Student: How does a binder grip a site that mixes an exposed strand edge, which needs hydrogen-bond partners, with a helix where greasy side chains sit among arginines? The target is an HTH asnC-type domain-containing protein from Alphaproteobacteria.

Target sequence: MGDLDRIDQRILSELEANGRLSIVELATRVNLTNTPCSERVKRLERSGYISGYRAVLDKAKMGLGHLTIVQVSLAATAGDNSLDTFNRAVKDIPEVEGCLMVAGSFDYLLTVRTRDMRHFRAVLGDQINKLPGIHQTNSFAVMEAVV

Starting minibinder: SEELRAALDEFLDLDSEEGRKHLQELMREHSDDDLREFAKLFHEWFFGEDGSLAKSPHTQTVAFTLPSEDGTNLYTMTLTNDGHSFSKKTFPNS

Tutor: The starting binder pairs its first strand with target Thr137 to Ala141, while Trp45 and Phe46, on its third helix, lie against the target helix around Arg121. Every structure and outcome here comes from computation rather than experiment.

Student: What does Phe46Glu + His58Leu do to the binder?

Tutor: Predicted affinity falls. Glu46 still meets target Arg121 but loses the ring's contact with Leu124, and Leu58 cannot make the histidine's hydrogen bond to Asn129. Either loss could matter.

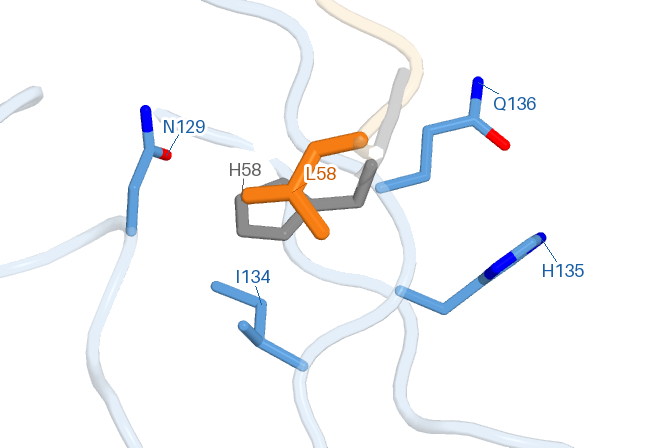
His58Leu near target Asn129, Ile134 and His135, with the old side chain gray, the new one orange and target residues blue. In every panel, a dashed line is a polar contact in that particular model; the text goes by what most predictions agree on, which may be fewer bonds.

Student: And Asp15Leu + Phe46Trp?

Tutor: The modelled interface deteriorates sharply, and no reliable binding arrangement emerges. Asp15 rests against target Gly65 in the starting design. Tryptophan may be too bulky beside Arg121 and Leu124, but that is an inference.

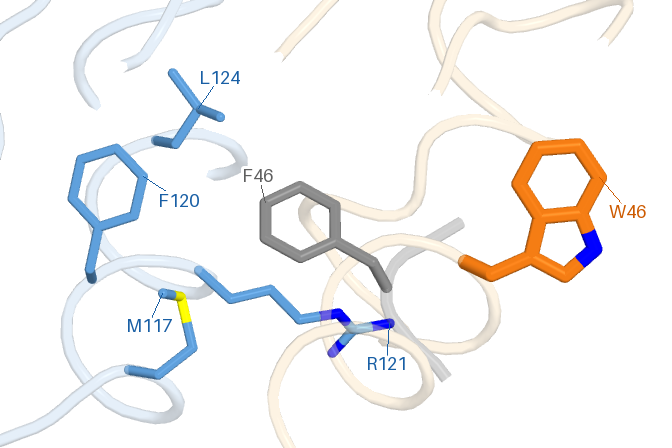
Phe46Trp laid onto the earlier pose, near target Met117, Phe120, Arg121 and Leu124.

Student: What about Asp15Ser + His22Phe?

Tutor: Predicted affinity holds steady. Serine keeps the contact with target Gly65, suggesting that charge is unnecessary there, and neither residue at 22 steadily touches the target.

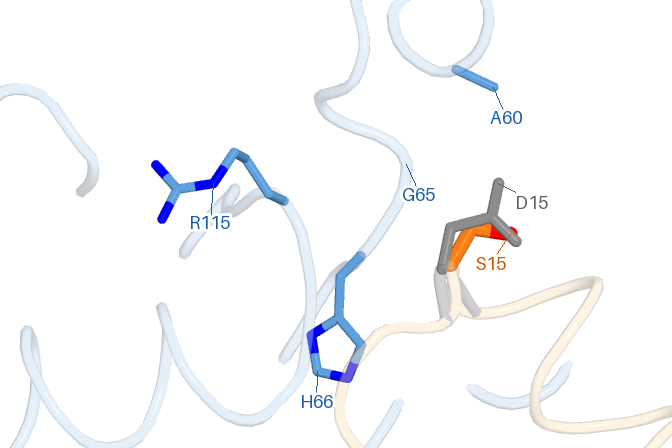
Asp15Ser near target Gly65, His66 and Arg115.

Student: Asp13Ser + His30Tyr + Leu66Ala?

Tutor: The modelled interaction is about as strong. Ser13 trades a salt bridge to target Arg118 for a hydrogen bond, while removing a negative charge near Asp116, so these effects may cancel. Ala66 loses contact with Met143, and position 30 stays off the interface.

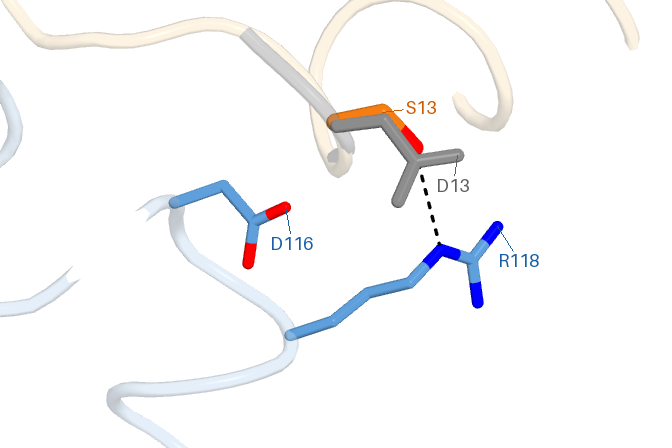
Asp13Ser beside target Asp116 and Arg118.

Student: How does Ala6Glu + Lys21Glu + His22Leu fare?

Tutor: Predicted affinity hardly moves. None of these positions makes lasting target contact, before or after. The starting design remains the best design so far.

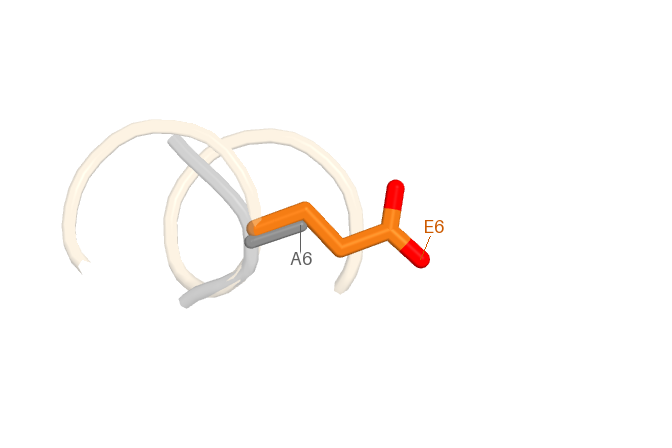
Ala6Glu, with no target residue close enough to draw.

Student: And Thr59Ser + Ala63Tyr + Leu66Val?

Tutor: This design is predicted to bind more tightly. Ser59 adds backbone pairing with target His135. Tyr63 reaches Asn138 as well as Phe140, although binder Thr61 lets go of Asn138, and Val66 retains Met143. No single substitution can take the credit, and all three carry forward in the best design so far.

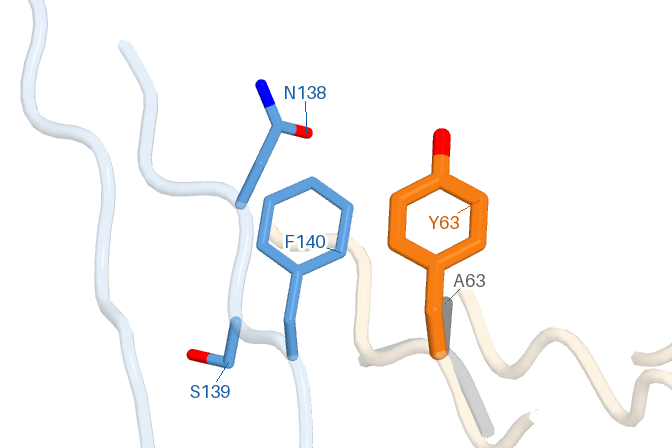
Ala63Tyr beside target Asn138, Ser139 and Phe140.

Student: What comes of Leu12Ala + Gln60Leu?

Tutor: Predicted affinity is essentially unchanged. Ala12 loses leucine's nonpolar contacts with target Met117 and Arg118 but keeps the backbone hydrogen bonds. Leu60 exchanges a hydrogen bond to Asn129 for contact with Met117 and Ser139, which may compensate.

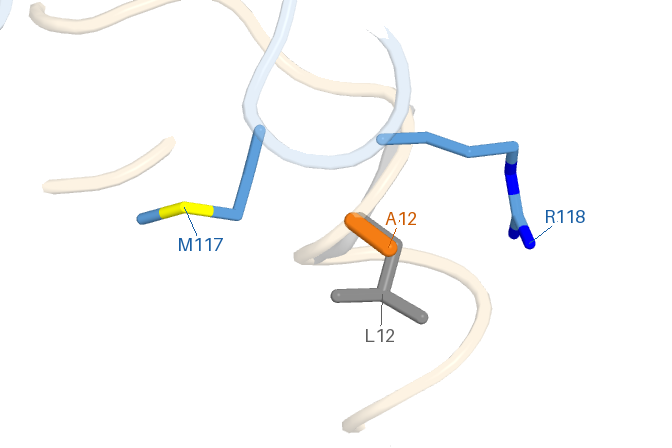
Leu12Ala beside target Met117 and Arg118.

Student: And Leu12Tyr + Gln60Tyr?

Tutor: The modelled interaction gets weaker. Tyr12 touches target Arg118 but loses the backbone bonds, and Tyr60 leaves Asn129 for Phe120 and Ser139. The binder shifts, detaching its Asp15 and Ser16 from target Gly65, perhaps to accommodate the rings.

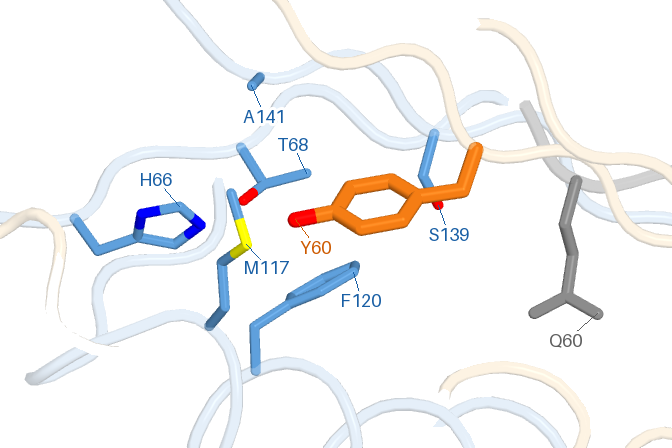
Gln60Tyr near target Met117, Phe120 and Ser139, with the old binder laid onto the new pose.

Student: Phe46Lys + Glu49Gln + Thr61Asp?

Tutor: Predicted affinity falls steeply, leaving no trustworthy pose. In the best design so far, Phe46 nestles among target Met117, Phe120, Arg121 and Leu124, where a positive lysine seems ill suited. Aspartate, a poor strand former, could also disturb position 61's pairing with Thr137 and Ser139. Glu49 has no steady contact to lose.

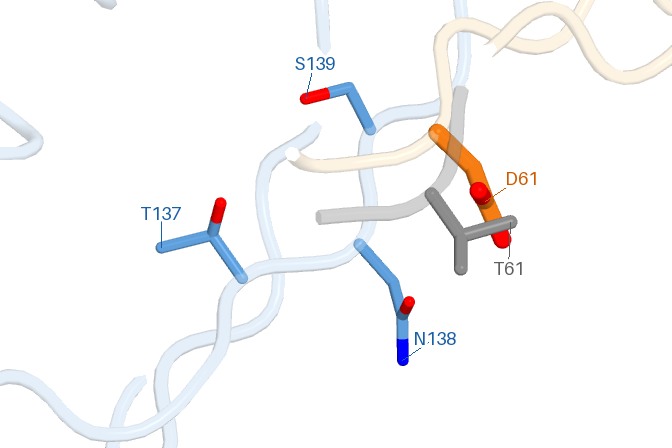
Thr61Asp beside target Thr137, Asn138 and Ser139.

Student: What about Ser59Thr + Tyr63Leu?

Tutor: The design is predicted to bind about as well. Thr59 drops the backbone bond to target His135. Leu63 keeps the strand pairing and Phe140 but gives up Asn138, which binder Thr61 takes back. An aromatic ring at 63 appears dispensable.

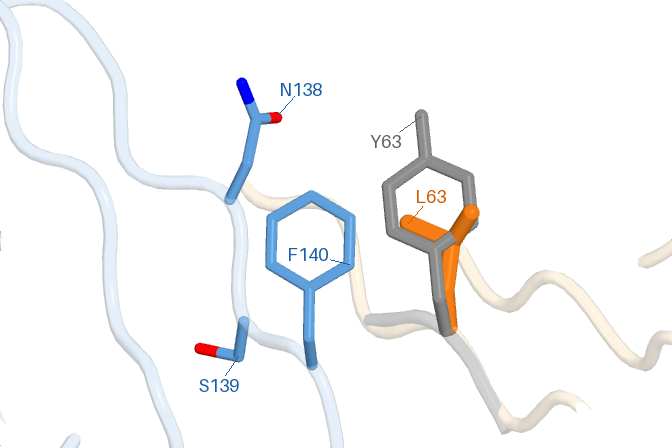
Tyr63Leu beside target Asn138, Ser139 and Phe140.

Student: And Phe46Asp + Ser59Thr?

Tutor: It is predicted to bind more weakly. Asp46 gains a salt bridge to target Arg121 but abandons Met117, Phe120 and Leu124. The pose shifts, with Thr59 now pairing with Thr137 and Ser139. Since the previous design tolerates Thr59, the missing ring is the likelier cause.

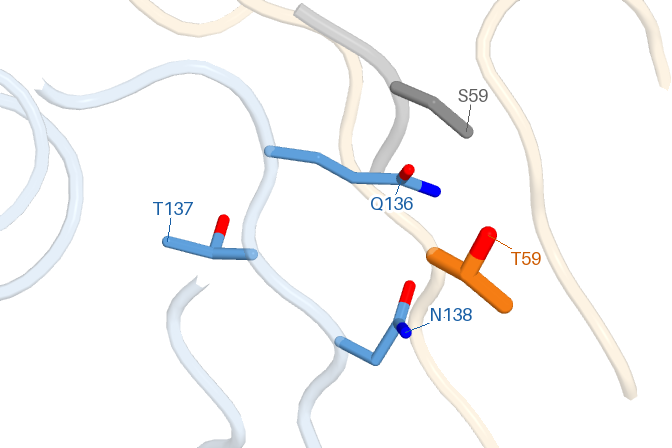
Ser59Thr near target Gln136, Thr137 and Asn138, with the old binder laid onto the new pose.

Student: Phe46Gln + His58Met?

Tutor: The modelled interface deteriorates. Of the ring's partners, Gln46 keeps only target Arg121. Met58 spreads along the strand to Gln136 and Thr137 but loses the hydrogen bond to Asn129. Even an uncharged polar residue seems a poor replacement for Phe46, though both substitutions may contribute.

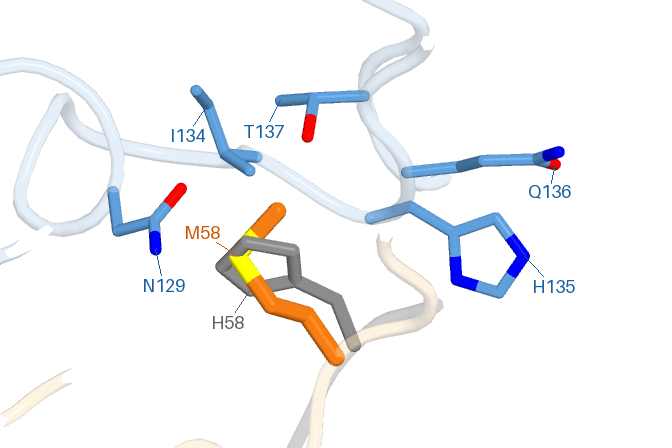
His58Met near target Asn129 and Ile134 through Thr137.

Student: What happens with Trp45Val + Asp50Lys + Ser52Tyr?

Tutor: The design is predicted to bind far worse. Val45 keeps a backbone bond to target Arg121 but cannot cover Met117, Arg118 and Arg121 as tryptophan does. Positions 50 and 52 lose their faint contacts, and Lys50 might also be repelled by Arg121.

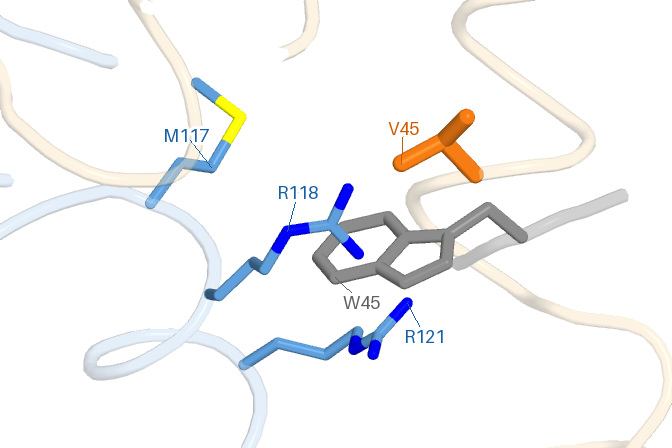
Trp45Val beside target Met117, Arg118 and Arg121.

Student: And Asp13Glu + Phe42Ile?

Tutor: Predicted affinity stays level. Glu13 preserves the salt bridge to target Arg118 without crowding Asp116. Ile42 no longer reaches Met117, so that ring appears less important than its neighbors on the helix.

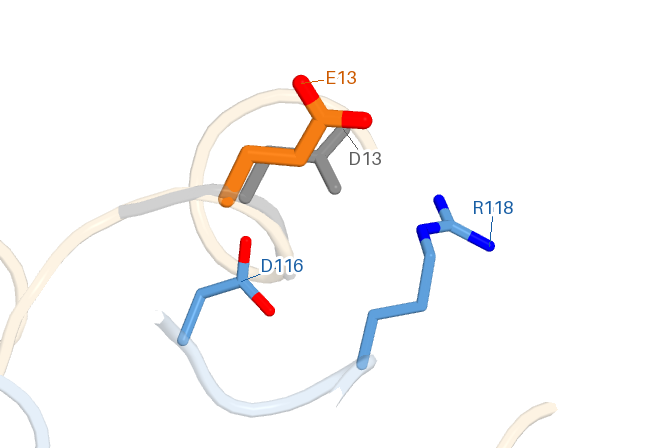
Asp13Glu beside target Asp116 and Arg118.

Student: Leu14Ala + Trp45Leu + Val62Met?

Tutor: The modelled interaction gets much weaker, and the binder shifts. Leu45 only grazes target Arg118 and Arg121. Ala14 has fewer glancing contacts than leucine, and position 62 moves from Ser139 to Met117 and Ala141. Both designs lacking Trp45 suffer heavily, suggesting that its broad ring matters, though neither isolates it.

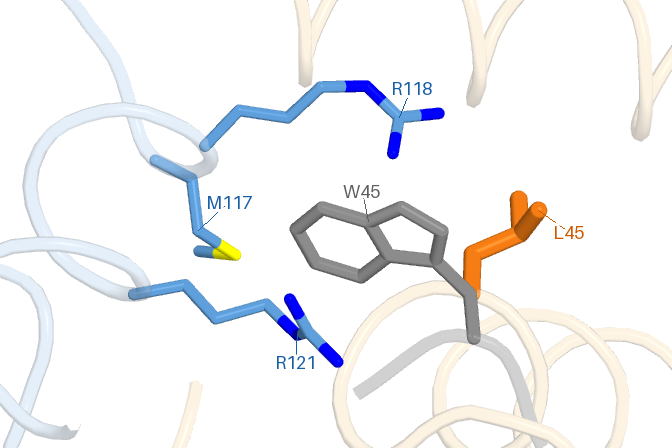
Trp45Leu beside target Met117, Arg118 and Arg121.

Student: How about Asp13Gly + Thr61Val?

Tutor: There is no real change in predicted affinity. Gly13 loses the salt bridge to target Arg118, but binder Asp9 forms one instead. Valine suits a strand and keeps threonine's backbone bonds to Thr137 and Ser139.

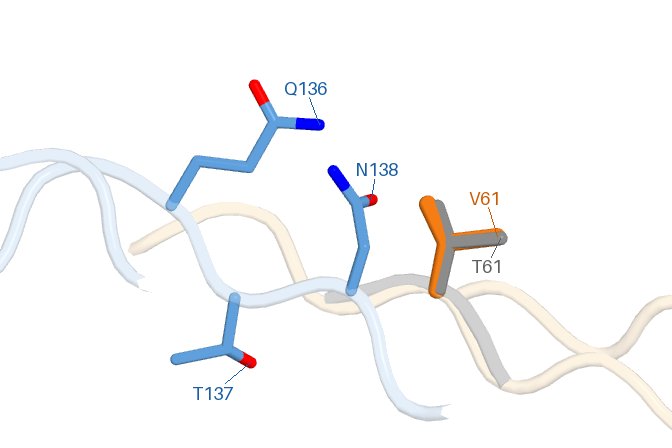
Thr61Val near target Gln136, Thr137 and Asn138.

Student: And Gln60Leu + Tyr63Ala?

Tutor: Predicted affinity rises. Leu60 leaves target Asn129 for Met117 and Ser139, while binder Ser52 hydrogen-bonds to Arg121 and Asn129. Ala63 gives up its strand pairing and Phe140, merely brushing Met143. The strand slides by two residues, so Thr61 now pairs with Ser139 and Ala141. Leu60 brings no predicted gain alongside Ala12 and Tyr63, so its value may depend on context. Both substitutions are kept.

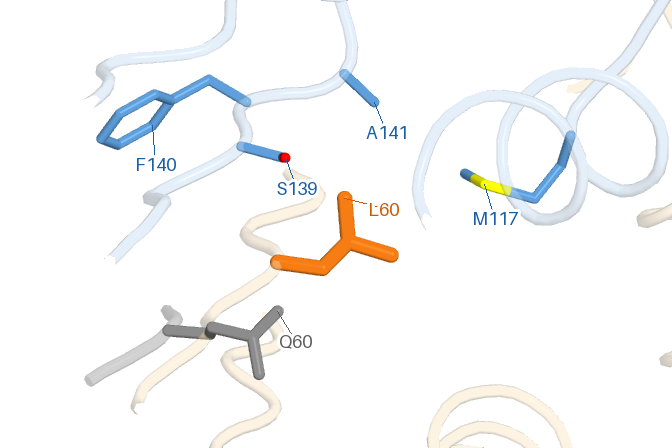
Gln60Leu near target Met117, Ser139, Phe140 and Ala141, with the old binder laid onto the new pose.

Student: Which design is best overall?

Tutor: That last one. With position 63 back to alanine, it differs from the start by Thr59Ser + Gln60Leu + Leu66Val. It is predicted to bind better than the start, and its interface is modelled with confidence.

Final sequence: SEELRAALDEFLDLDSEEGRKHLQELMREHSDDDLREFAKLFHEWFFGEDGSLAKSPHSLTVAFTVPSEDGTNLYTMTLTNDGHSFSKKTFPNS

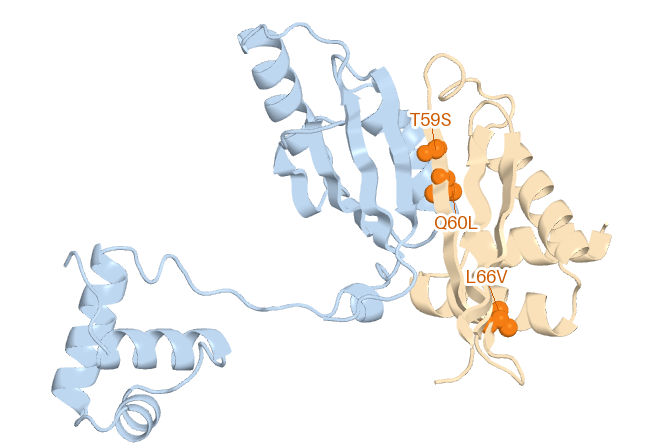
The final complex, with the target pale blue, the binder pale orange and side chains that differ from the start as orange spheres.

Student: So what does this target want from a binder?

Tutor: The predictions favor aromatic cover for the target helix: Trp45 over Met117, Arg118 and Arg121, and Phe46 against Arg121 and Leu124. They also favor a strand whose backbone pairs with target Thr137 to Ala141, here through binder Pro57, Ser59 and Thr61, with nonpolar Leu60 facing Met117 and His58 bonding to Asn129. Binder positions 12 and 16 add hydrogen bonds to the target backbone, whereas 13 and 42 tolerate change.

Judging from combined substitutions, the predictions argue against shrinking Trp45, against polar, charged or bulkier residues at 46, and against tyrosines at 12 and 60 together. In these models, a salt bridge to Arg121 does not make up for a lost ring.